Substitutions in an antibody Fv designed against an AMP-binding enzyme

Target, an AMP-binding enzyme or possibly one domain of it (residues unprefixed): MIITSGYRVSPQEVEGAIADHPAVADAAVIGVPDDERGTVPKAFVVTTDEDRQTPELKERIGDRVKDGLAPYEYPRTIEFVDELPKTSTGKVRRQTLRERAGITDS

Starting Fv (heavy chain H: and light chain L:, each numbered sequentially): VH: EVQLVESGGGLVQPGGSLRLSCAASGFTISDYRMHWVRQSPGKGLEWVARISLRFKIIRYADSVKGRFTISADTSKNTAYLQMNSLRAEDTAIYYCSRTRGGGEPAMAYWGQGTLVTVSS VL: DIQMTQSPILLSASVGDRVTITCRASQDIEDYLAWYQQRTNGSPRLLIYSASSLASGVPSRFSGSRSGTDFTLTISSLQPEDIADYYCQQVWGDVGTFGAGTKVEIK

The two are predicted to dock like this:
């Protein structure tokens, strides 16, 4: 669960909205630090076609989810990745994504 | 041309039920966030519920949770508000509305409204 | 829930006057603020979205601005057809809270 400006954001709900886009093969959402909001959503996106990982596609994915989500839920950043880090049972390794985002727990 | 037409309002006793309909034309309801908003003399405009069929997201105002259900039928291009356990304070004109779209959450299109009166 | 404090409740002005209506949000909502007009026996009509963007078909005498959590709707020269109720709405959260409204009438 992500807390942004006192609002609770479900990573799964945001992930589901992103994954609805036909260019998205998989998505994971974590909270990252923000100067104004404390924590904001960041999305890591696996595309169906690696050759189309452009700033324009990133914008289209972001715009698509805005018609379903409330503004406080919007992913503030989207990063393309080749694959999501997963456990042997197929669960996303969110701590690995936090490390990739430069978030230190120490 | 985008049009929204509400129907189903009327007089009901407290504890009763009504189903409101919002017939949409000029767009496909599964592509946009749809809202119900009500207006009463004592409370002004009050948001009631929203649905986004594409993303399977539904939200309710606290005052109606557990009593009202928003839904839609894409084959009829119509949104619905099922209102159960009605109370006097639910008396209002009920509007359906659609967002502007393109990532903008403001409500750009409104129907004419349908009156619901809850009275003994 | 986000509270929207709208003022004044009643505004009497003459044709041609500059009219200002304000809303204050109880927390930061960025620019996610809309203004609506509602004439007698009519439905709400979107005037301003994103705090300052003019909706399609709305006369240019209407404008919106933001300073922090304070939002302003301005009518630069009031016309007789502008007699109406005006509402702000925050569209930041799940619950899109409206201000209490401002009735604008001609003196």
């Amino acid at each position: 669960m992500i807390i942004t400006s006192g609002y609770r954001v479900s990573p799964q709900e945001v992930e589901g909205a992103i994954a609805d886009h036909p260019a998205v093969a998989d998505a994971a959402v974590i909270g990252v630090p923000d100067d104004e909001r404390g924590t904001v959503p960041k999305a890591f996106v696996v595309t169906t076609d690696e050759d189309r990982q452009t700033p324009e596609l990133k914008e289209r994915i972001g715009d698509r989810v805005k018609d379903g989500l409330a503004p406080y839920e919007y992913p503030r950043t989207i990063e393309f990745v080749d694959e999501l880090p997963k456990t042997s049972t197929g669960k996303v390794r969110r701590q690995t994504l936090r490390e990739r985002a430069g978030i230190t727990d120490s | 041309e985008v049009q929204l037409v509400e129907s189903g309002g009327g007089l009901v006793q407290p504890g009763g039920s009504l189903r409101l309909s919002c017939a949409a034309s000029g767009f496909t309801i599964s592509d946009y966030r749809m809202h119900w908003v009500r207006q009463s003399p004592g409370k002004g405009l009050e948001w009631v519920a929203r649905i986004s069929l594409r993303f399977k997201i539904i939200r309710y105002a606290d005052s109606v949770k557990g009593r009202f259900t928003i839904s839609a039928d894409t084959s009829k291009n119509t949104a619905y508000l099922q209102m159960n356990s009605l109370r006097a304070e639910d008396t209002a004109i009920y509007y359906c509305s659609r967002t502007r779209g393109g990532g903008e959450p403001a409500m750009a299109y409104w129907g004419q409204g349908t009156l619901v009166t809850v009275s003994s | 829930d986000i509270q929207m404090t709208q003022s004044p409740i009643l505004l009497s002005a003459s044709v041609g006057d500059r009219v200002t209506i304000t809303c204050r949000a109880s927390q930061d909502i960025e620019d996610y603020l809309a203004w609506y007009q509602q004439r007698t026996n009519g439905s709400p009509r979107l005037l301003i979205y994103s705090a300052s963007s003019l909706a399609s078909g709305v006369p240019s005498r209407f404008s919106g601005s933001r300073s922090g959590t304070d939002f302003t709707l301005t009518i630069s020269s009031l016309q007789p057809e502008d007699i109406a109720d005006y509402y702000c709405q925050q569209v930041w959260g799940d619950v899109g809270t409206f201000g209490a409204g401002t009735k604008v009438e001609i003196k």

All structures, and the effects on binding inferred from them, were computed rather than measured.

Versus the starting design, L:p.Gly93Thr was predicted to bind better. Glycine in CDR-L3 had only grazed Tyr7, Ala70 and Tyr72, whereas threonine packed against both tyrosines, probably filling space left empty before. L:Trp92 gained a main-chain hydrogen bond with Tyr72 and H:Pro105 met Pro71, although L:Trp92 left Tyr7 and L:Asp94 lost its hydrogen bond to Tyr72. This variant became the running best.

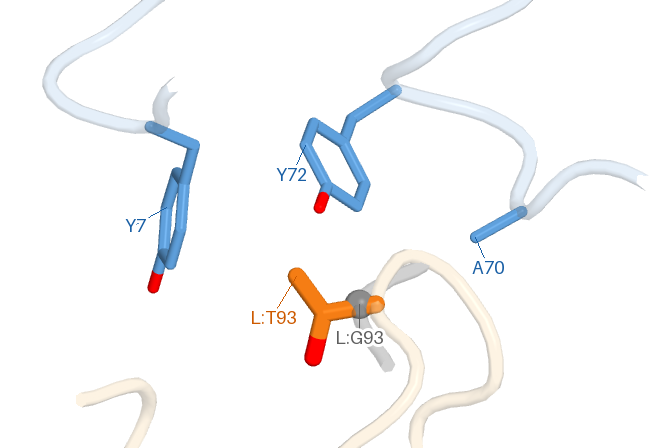
L:p.Gly93Thr beside target Tyr7, Ala70 and Tyr72, with the old side chain gray, the new one orange and target residues blue. Here and below, any dashes link polar atoms that lie close in one sampled model; the description keeps to bonds found in a majority of the models.

When H:p.Gly101Asn was examined, predicted binding was greatly diminished. The CDR-H3 glycine had lightly touched Asp67, and asparagine made no lasting contact. Hydrogen bonds from the H:Gly102 backbone to Asp67 and from H:Arg33 to the Lys66 backbone disappeared, suggesting that the loop depended on a shape that glycine adopts more easily. The substitution was discarded.

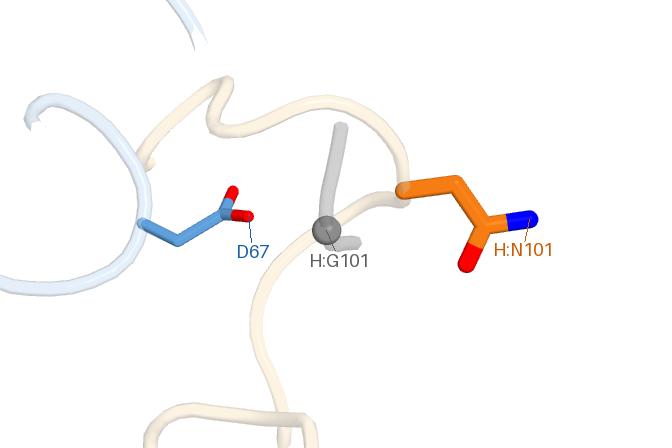
H:p.Gly101Asn with target Asp67.

H:p.Phe55Ile/L:p.Tyr32Lys was expected to weaken binding and was not kept. In CDR-H2, isoleucine retained the phenylalanine's contacts with Ala17, Asp20 and Gly68 but not with Arg64 or Asp67. In CDR-L1, lysine still met Pro71 but lost the tyrosine's packing against Tyr74. New polar contacts, including a salt bridge from H:Arg54 to Asp20, apparently did not compensate, and the cost could not be assigned to either substitution.

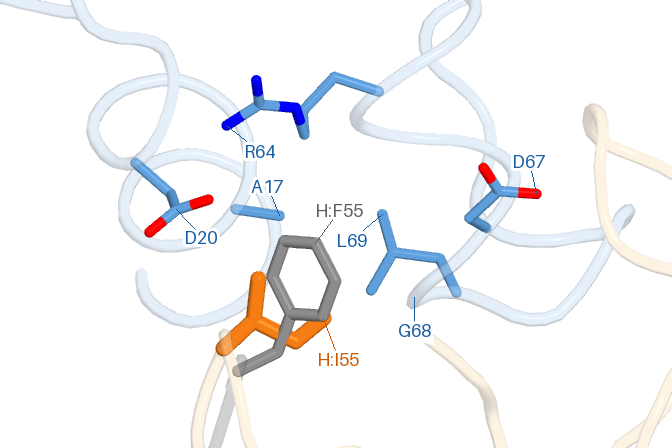
H:p.Phe55Ile with target Ala17, Asp20, Arg64, Asp67, Gly68 and Leu69.

Relative to the running best, L:p.Trp92Tyr/L:p.Asp94Arg seemed to strongly disfavor complex formation in the prediction and was rejected. The tryptophan had rested against Arg37, Pro71 and Tyr72, while the aspartate lay near the like-charged Glu73. Arginine might have complemented that charge, but the variant could not be placed reliably on the target. Either the smaller ring or the long cationic side chain could have unsettled CDR-L3.

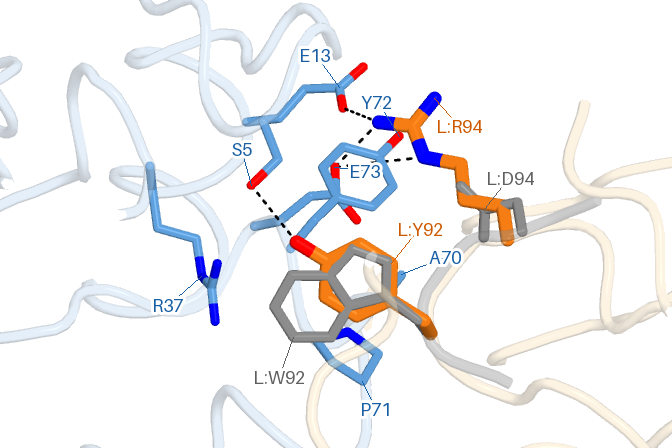
L:p.Trp92Tyr/L:p.Asp94Arg with target Ser5, Glu13, Arg37, Ala70, Pro71, Tyr72 and Glu73.

For variant H:p.Phe55Tyr, predicted affinity was lower than that of the running best. Tyrosine preserved the packing against Ala17, Asp20, Arg64, Asp67 and Gly68 and added a hydrogen bond to the Arg64 backbone, so the contacts did not explain the decline. Taking the hydroxyl out of water may have cost more than the bond returned. Phenylalanine was retained.

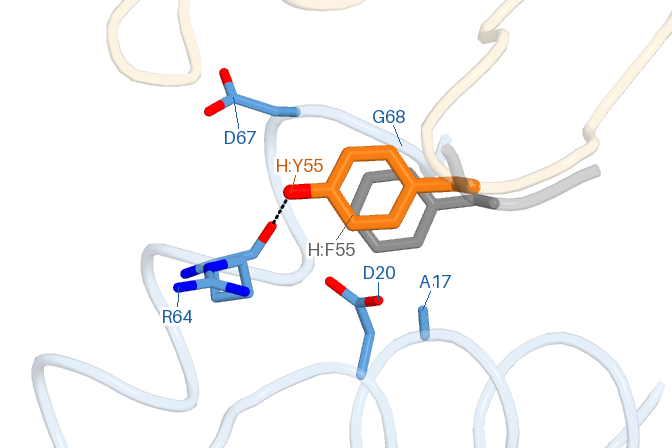
H:p.Phe55Tyr with target Ala17, Asp20, Arg64, Asp67 and Gly68.

Variant H:p.Arg54Lys behaved in the model as a binder roughly equivalent to the running best and was not adopted. Lysine in CDR-H2 gave up the arginine's packing against Asp20 and left a positive charge near Arg64. Elsewhere, the backbone of framework residue L:Ile2 gained a hydrogen bond to Tyr7. The Asp20 contact thus appeared dispensable in this background.

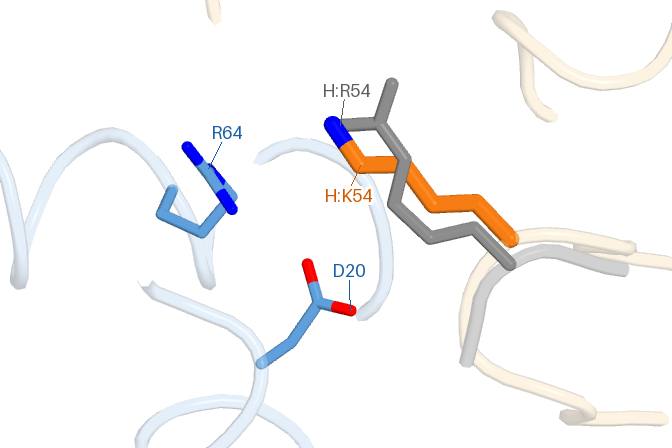
H:p.Arg54Lys with target Asp20 and Arg64.

Versus the running best, H:p.Gly102Ser/L:p.Asp94Asn was predicted to bind worse and was dropped. Serine in CDR-H3 maintained the backbone hydrogen bond to Asp67. Asparagine removed the like charge near Glu73 but only brushed Ala70, Tyr72 and Glu73. These contacts offered no clear cause, and neither substitution was isolated.

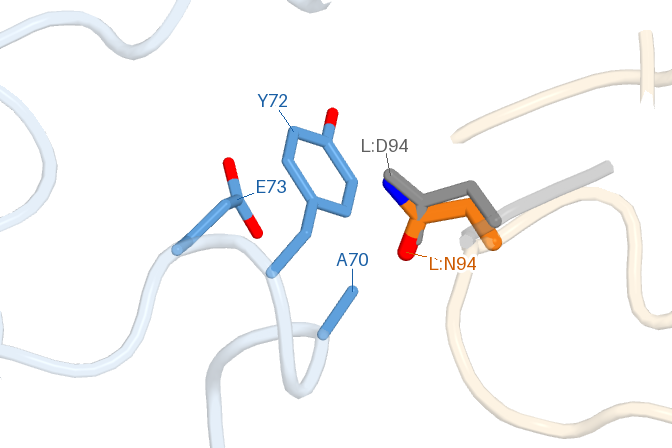
L:p.Asp94Asn with target Ala70, Tyr72 and Glu73.

With H:p.Phe55Leu, predicted binding was essentially unaffected. Like isoleucine, leucine packed against Ala17, Asp20 and Gly68 without reaching Arg64 or Asp67, while H:Ile57 gained contact with Leu69 and the L:Ile2 backbone bonded to Tyr7. An aromatic ring therefore seemed unnecessary, and the earlier decline with isoleucine may have reflected its branching or the accompanying loss of L:Tyr32. The running best was unchanged.

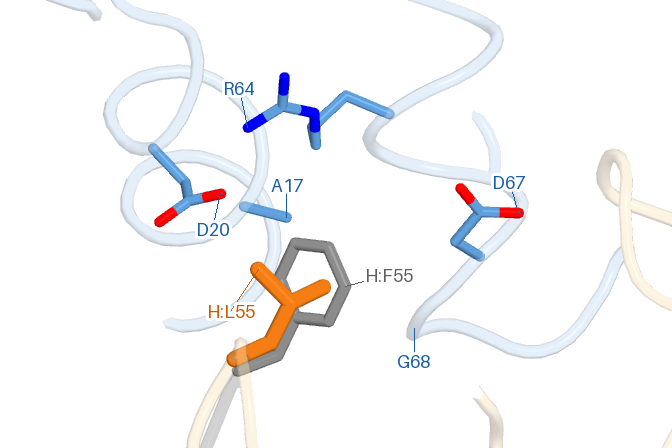
H:p.Phe55Leu with target Ala17, Asp20, Arg64, Asp67 and Gly68.

L:p.Ile29Val/L:p.Thr93Ser was expected to improve binding and became the running best. Valine in CDR-L1 grazed Arg37, where isoleucine had made no lasting contact, and serine preserved the packing against Tyr7 and Tyr72. H:Arg50 gained a salt bridge with Glu73 and the L:Ile2 backbone a hydrogen bond to Tyr7, while L:Asp28 traded its Arg37 salt bridge for packing against Glu36. The smaller side chains may have let the Fv settle more favorably, although their contributions were not separable.

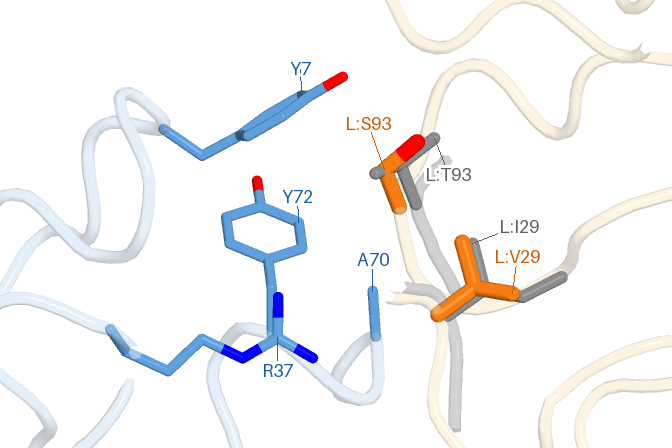
L:p.Ile29Val/L:p.Thr93Ser with target Tyr7, Arg37, Ala70 and Tyr72.

Relative to the new running best, H:p.Arg54Lys/L:p.Ser93Gln appeared to make the modelled complex far less favorable and was discarded. Both positions kept their contacts, but the salt bridge from H:Arg50 to Glu73 was lost, along with the hold of L:Ile2 on Tyr7. L:Gln27 bonded to Tyr7 and L:Asp28 rejoined Arg37. Because the lysine alone had been neutral in an earlier background, glutamine was the likelier cause, perhaps being too long for the space beside Tyr7 and Tyr72.

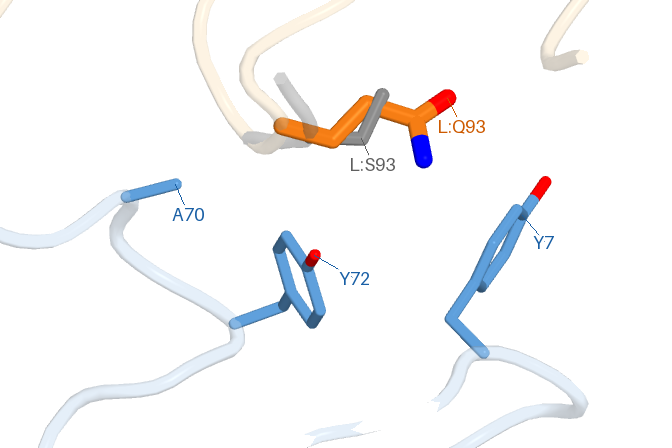
L:p.Ser93Gln with target Tyr7, Ala70 and Tyr72.

For variant H:p.Arg33Leu, computed affinity was higher, and it became the running best. Leucine in CDR-H1 kept the packing against Gly68 but lost the arginine's hydrogen bond to the Leu69 backbone. H:Ser52 now met Gly68 and H:Ile57 met Glu13, although hydrogen bonds from H:Arg50 to Gly68 and H:Gly103 to Tyr74 lapsed, as did packing of H:Phe55 against Asp67. A compact nonpolar side chain may have suited the exposed helix end at Gly68 better than a charge that was costly to bury.

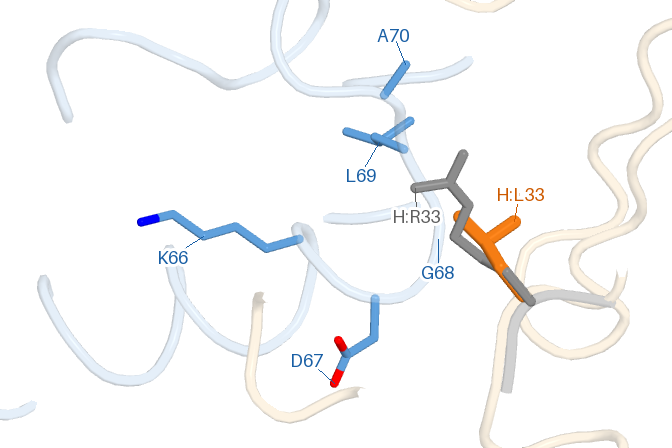
H:p.Arg33Leu with target Lys66, Asp67, Gly68, Leu69 and Ala70.

Variant H:p.Pro105Asp behaved as a compromised binder in the prediction and was not kept. Aspartate still lay against Pro71, and H:Arg50 regained its bond to Gly68, but the H:Gly103 backbone lost its hydrogen bond to Asp67 and L:Ser93 left Tyr72. Proline probably helped to stiffen CDR-H3 and offered the nonpolar Pro71 ring a better partner than a carboxylate did.

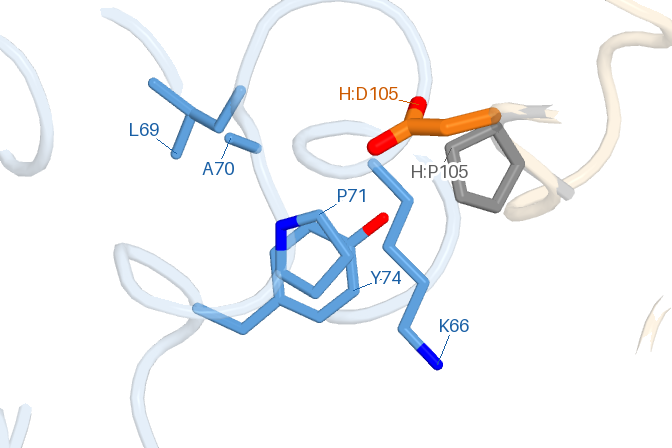
H:p.Pro105Asp with target Lys66, Leu69, Ala70, Pro71 and Tyr74.

Versus the running best, H:p.Lys56Gly/L:p.Asp94Pro was predicted to bind worse and was set aside. Neither residue at H:56 in CDR-H2 made lasting target contact. L:Asp94 had by then recovered its hydrogen bond to Tyr72 and packed against that residue. Proline packed against Tyr7 and Tyr72 and removed the charge near Glu73, but it could not form that bond, and L:Ser93 lost contact with Tyr72. Either change could have contributed.

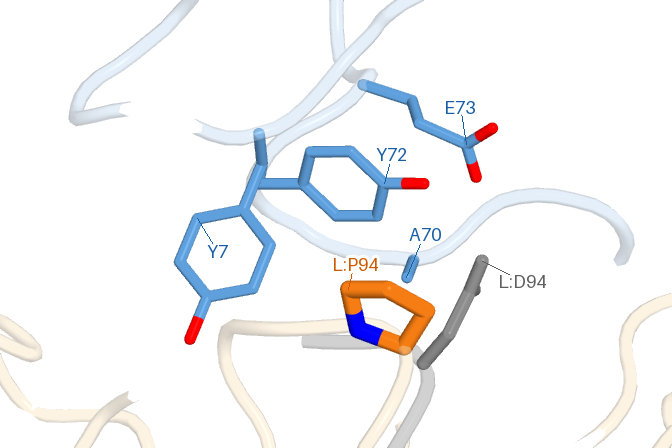
L:p.Asp94Pro with target Tyr7, Ala70, Tyr72 and Glu73.

When H:p.Glu104Asp/L:p.Val91Gln was examined, predicted binding was about the same, so the running best stood. Both CDR3 positions stayed peripheral, with H:104 just reaching Asp67 and L:91 just reaching Pro71. Gains elsewhere, including packing of L:Glu30 against Arg37 and L:Trp92 against Arg76, may have offset the lost packing of L:Ile2 against Tyr7 and L:Ser93 against Tyr72.

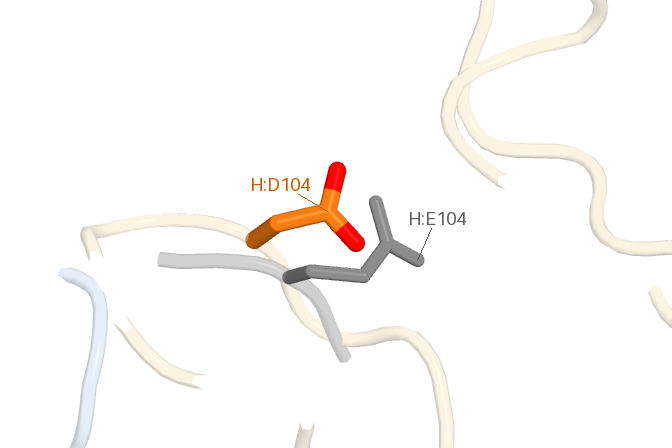
H:p.Glu104Asp, with no target residue near enough to be drawn.

L:p.Asp94Pro alone was expected to weaken binding and was rejected. Proline stayed against Tyr72 but gave up the hydrogen bond, so this substitution could have accounted for the decline of the earlier pair. The bond, or a backbone free of proline's constraint, apparently mattered more than relieving repulsion from Glu73.

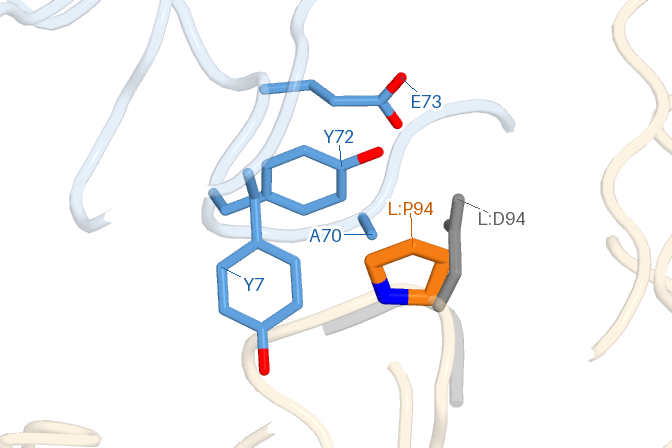
L:p.Asp94Pro with target Tyr7, Ala70, Tyr72 and Glu73.

The best design overall carried H:p.Arg33Leu/L:p.Ile29Val/L:p.Gly93Ser. Its interface was modelled with confidence, and it was predicted to bind far better than the starting Fv.

Final sequence: VH: EVQLVESGGGLVQPGGSLRLSCAASGFTISDYLMHWVRQSPGKGLEWVARISLRFKIIRYADSVKGRFTISADTSKNTAYLQMNSLRAEDTAIYYCSRTRGGGEPAMAYWGQGTLVTVSS VL: DIQMTQSPILLSASVGDRVTITCRASQDVEDYLAWYQQRTNGSPRLLIYSASSLASGVPSRFSGSRSGTDFTLTISSLQPEDIADYYCQQVWSDVGTFGAGTKVEIK

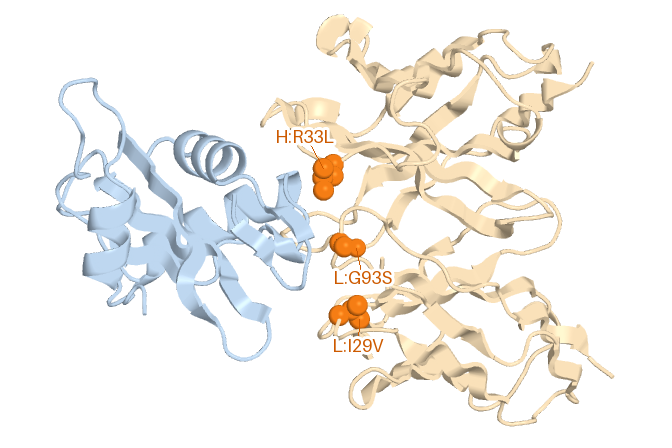
The final complex, with the target pale blue, the binder pale orange and side chains that differ from the start as orange spheres.

The predictions favored close packing against the target's Tyr7, Pro71 and Tyr72, supplied by a large aromatic at L:92 and a small serine or threonine at L:93, with L:Tyr32 and H:Pro105 also meeting Pro71. Aspartate was preferred at L:94, where it bonded to Tyr72 despite the nearby Glu73. Around Ala17, Asp20 and Gly68, the models favored nonpolar side chains, namely phenylalanine or leucine at H:55 and leucine at H:33. A glycine-rich CDR-H3 presented its backbone to Asp67. Salt bridges from H:Arg50 to Glu73, H:Arg59 to Glu13 and Glu73, and L:Glu30 to Arg37 and Arg76 completed the final model, although those positions were never varied.

The predictions argued against asparagine at H:101, tyrosine at H:55, aspartate at H:105 and proline at L:94. Less certainly, because the evidence came from paired substitutions, they disfavored a long side chain at L:93 and the replacement of L:Trp92 or L:Tyr32. Adding a hydrogen bond or removing a like charge was not in itself enough to improve predicted binding.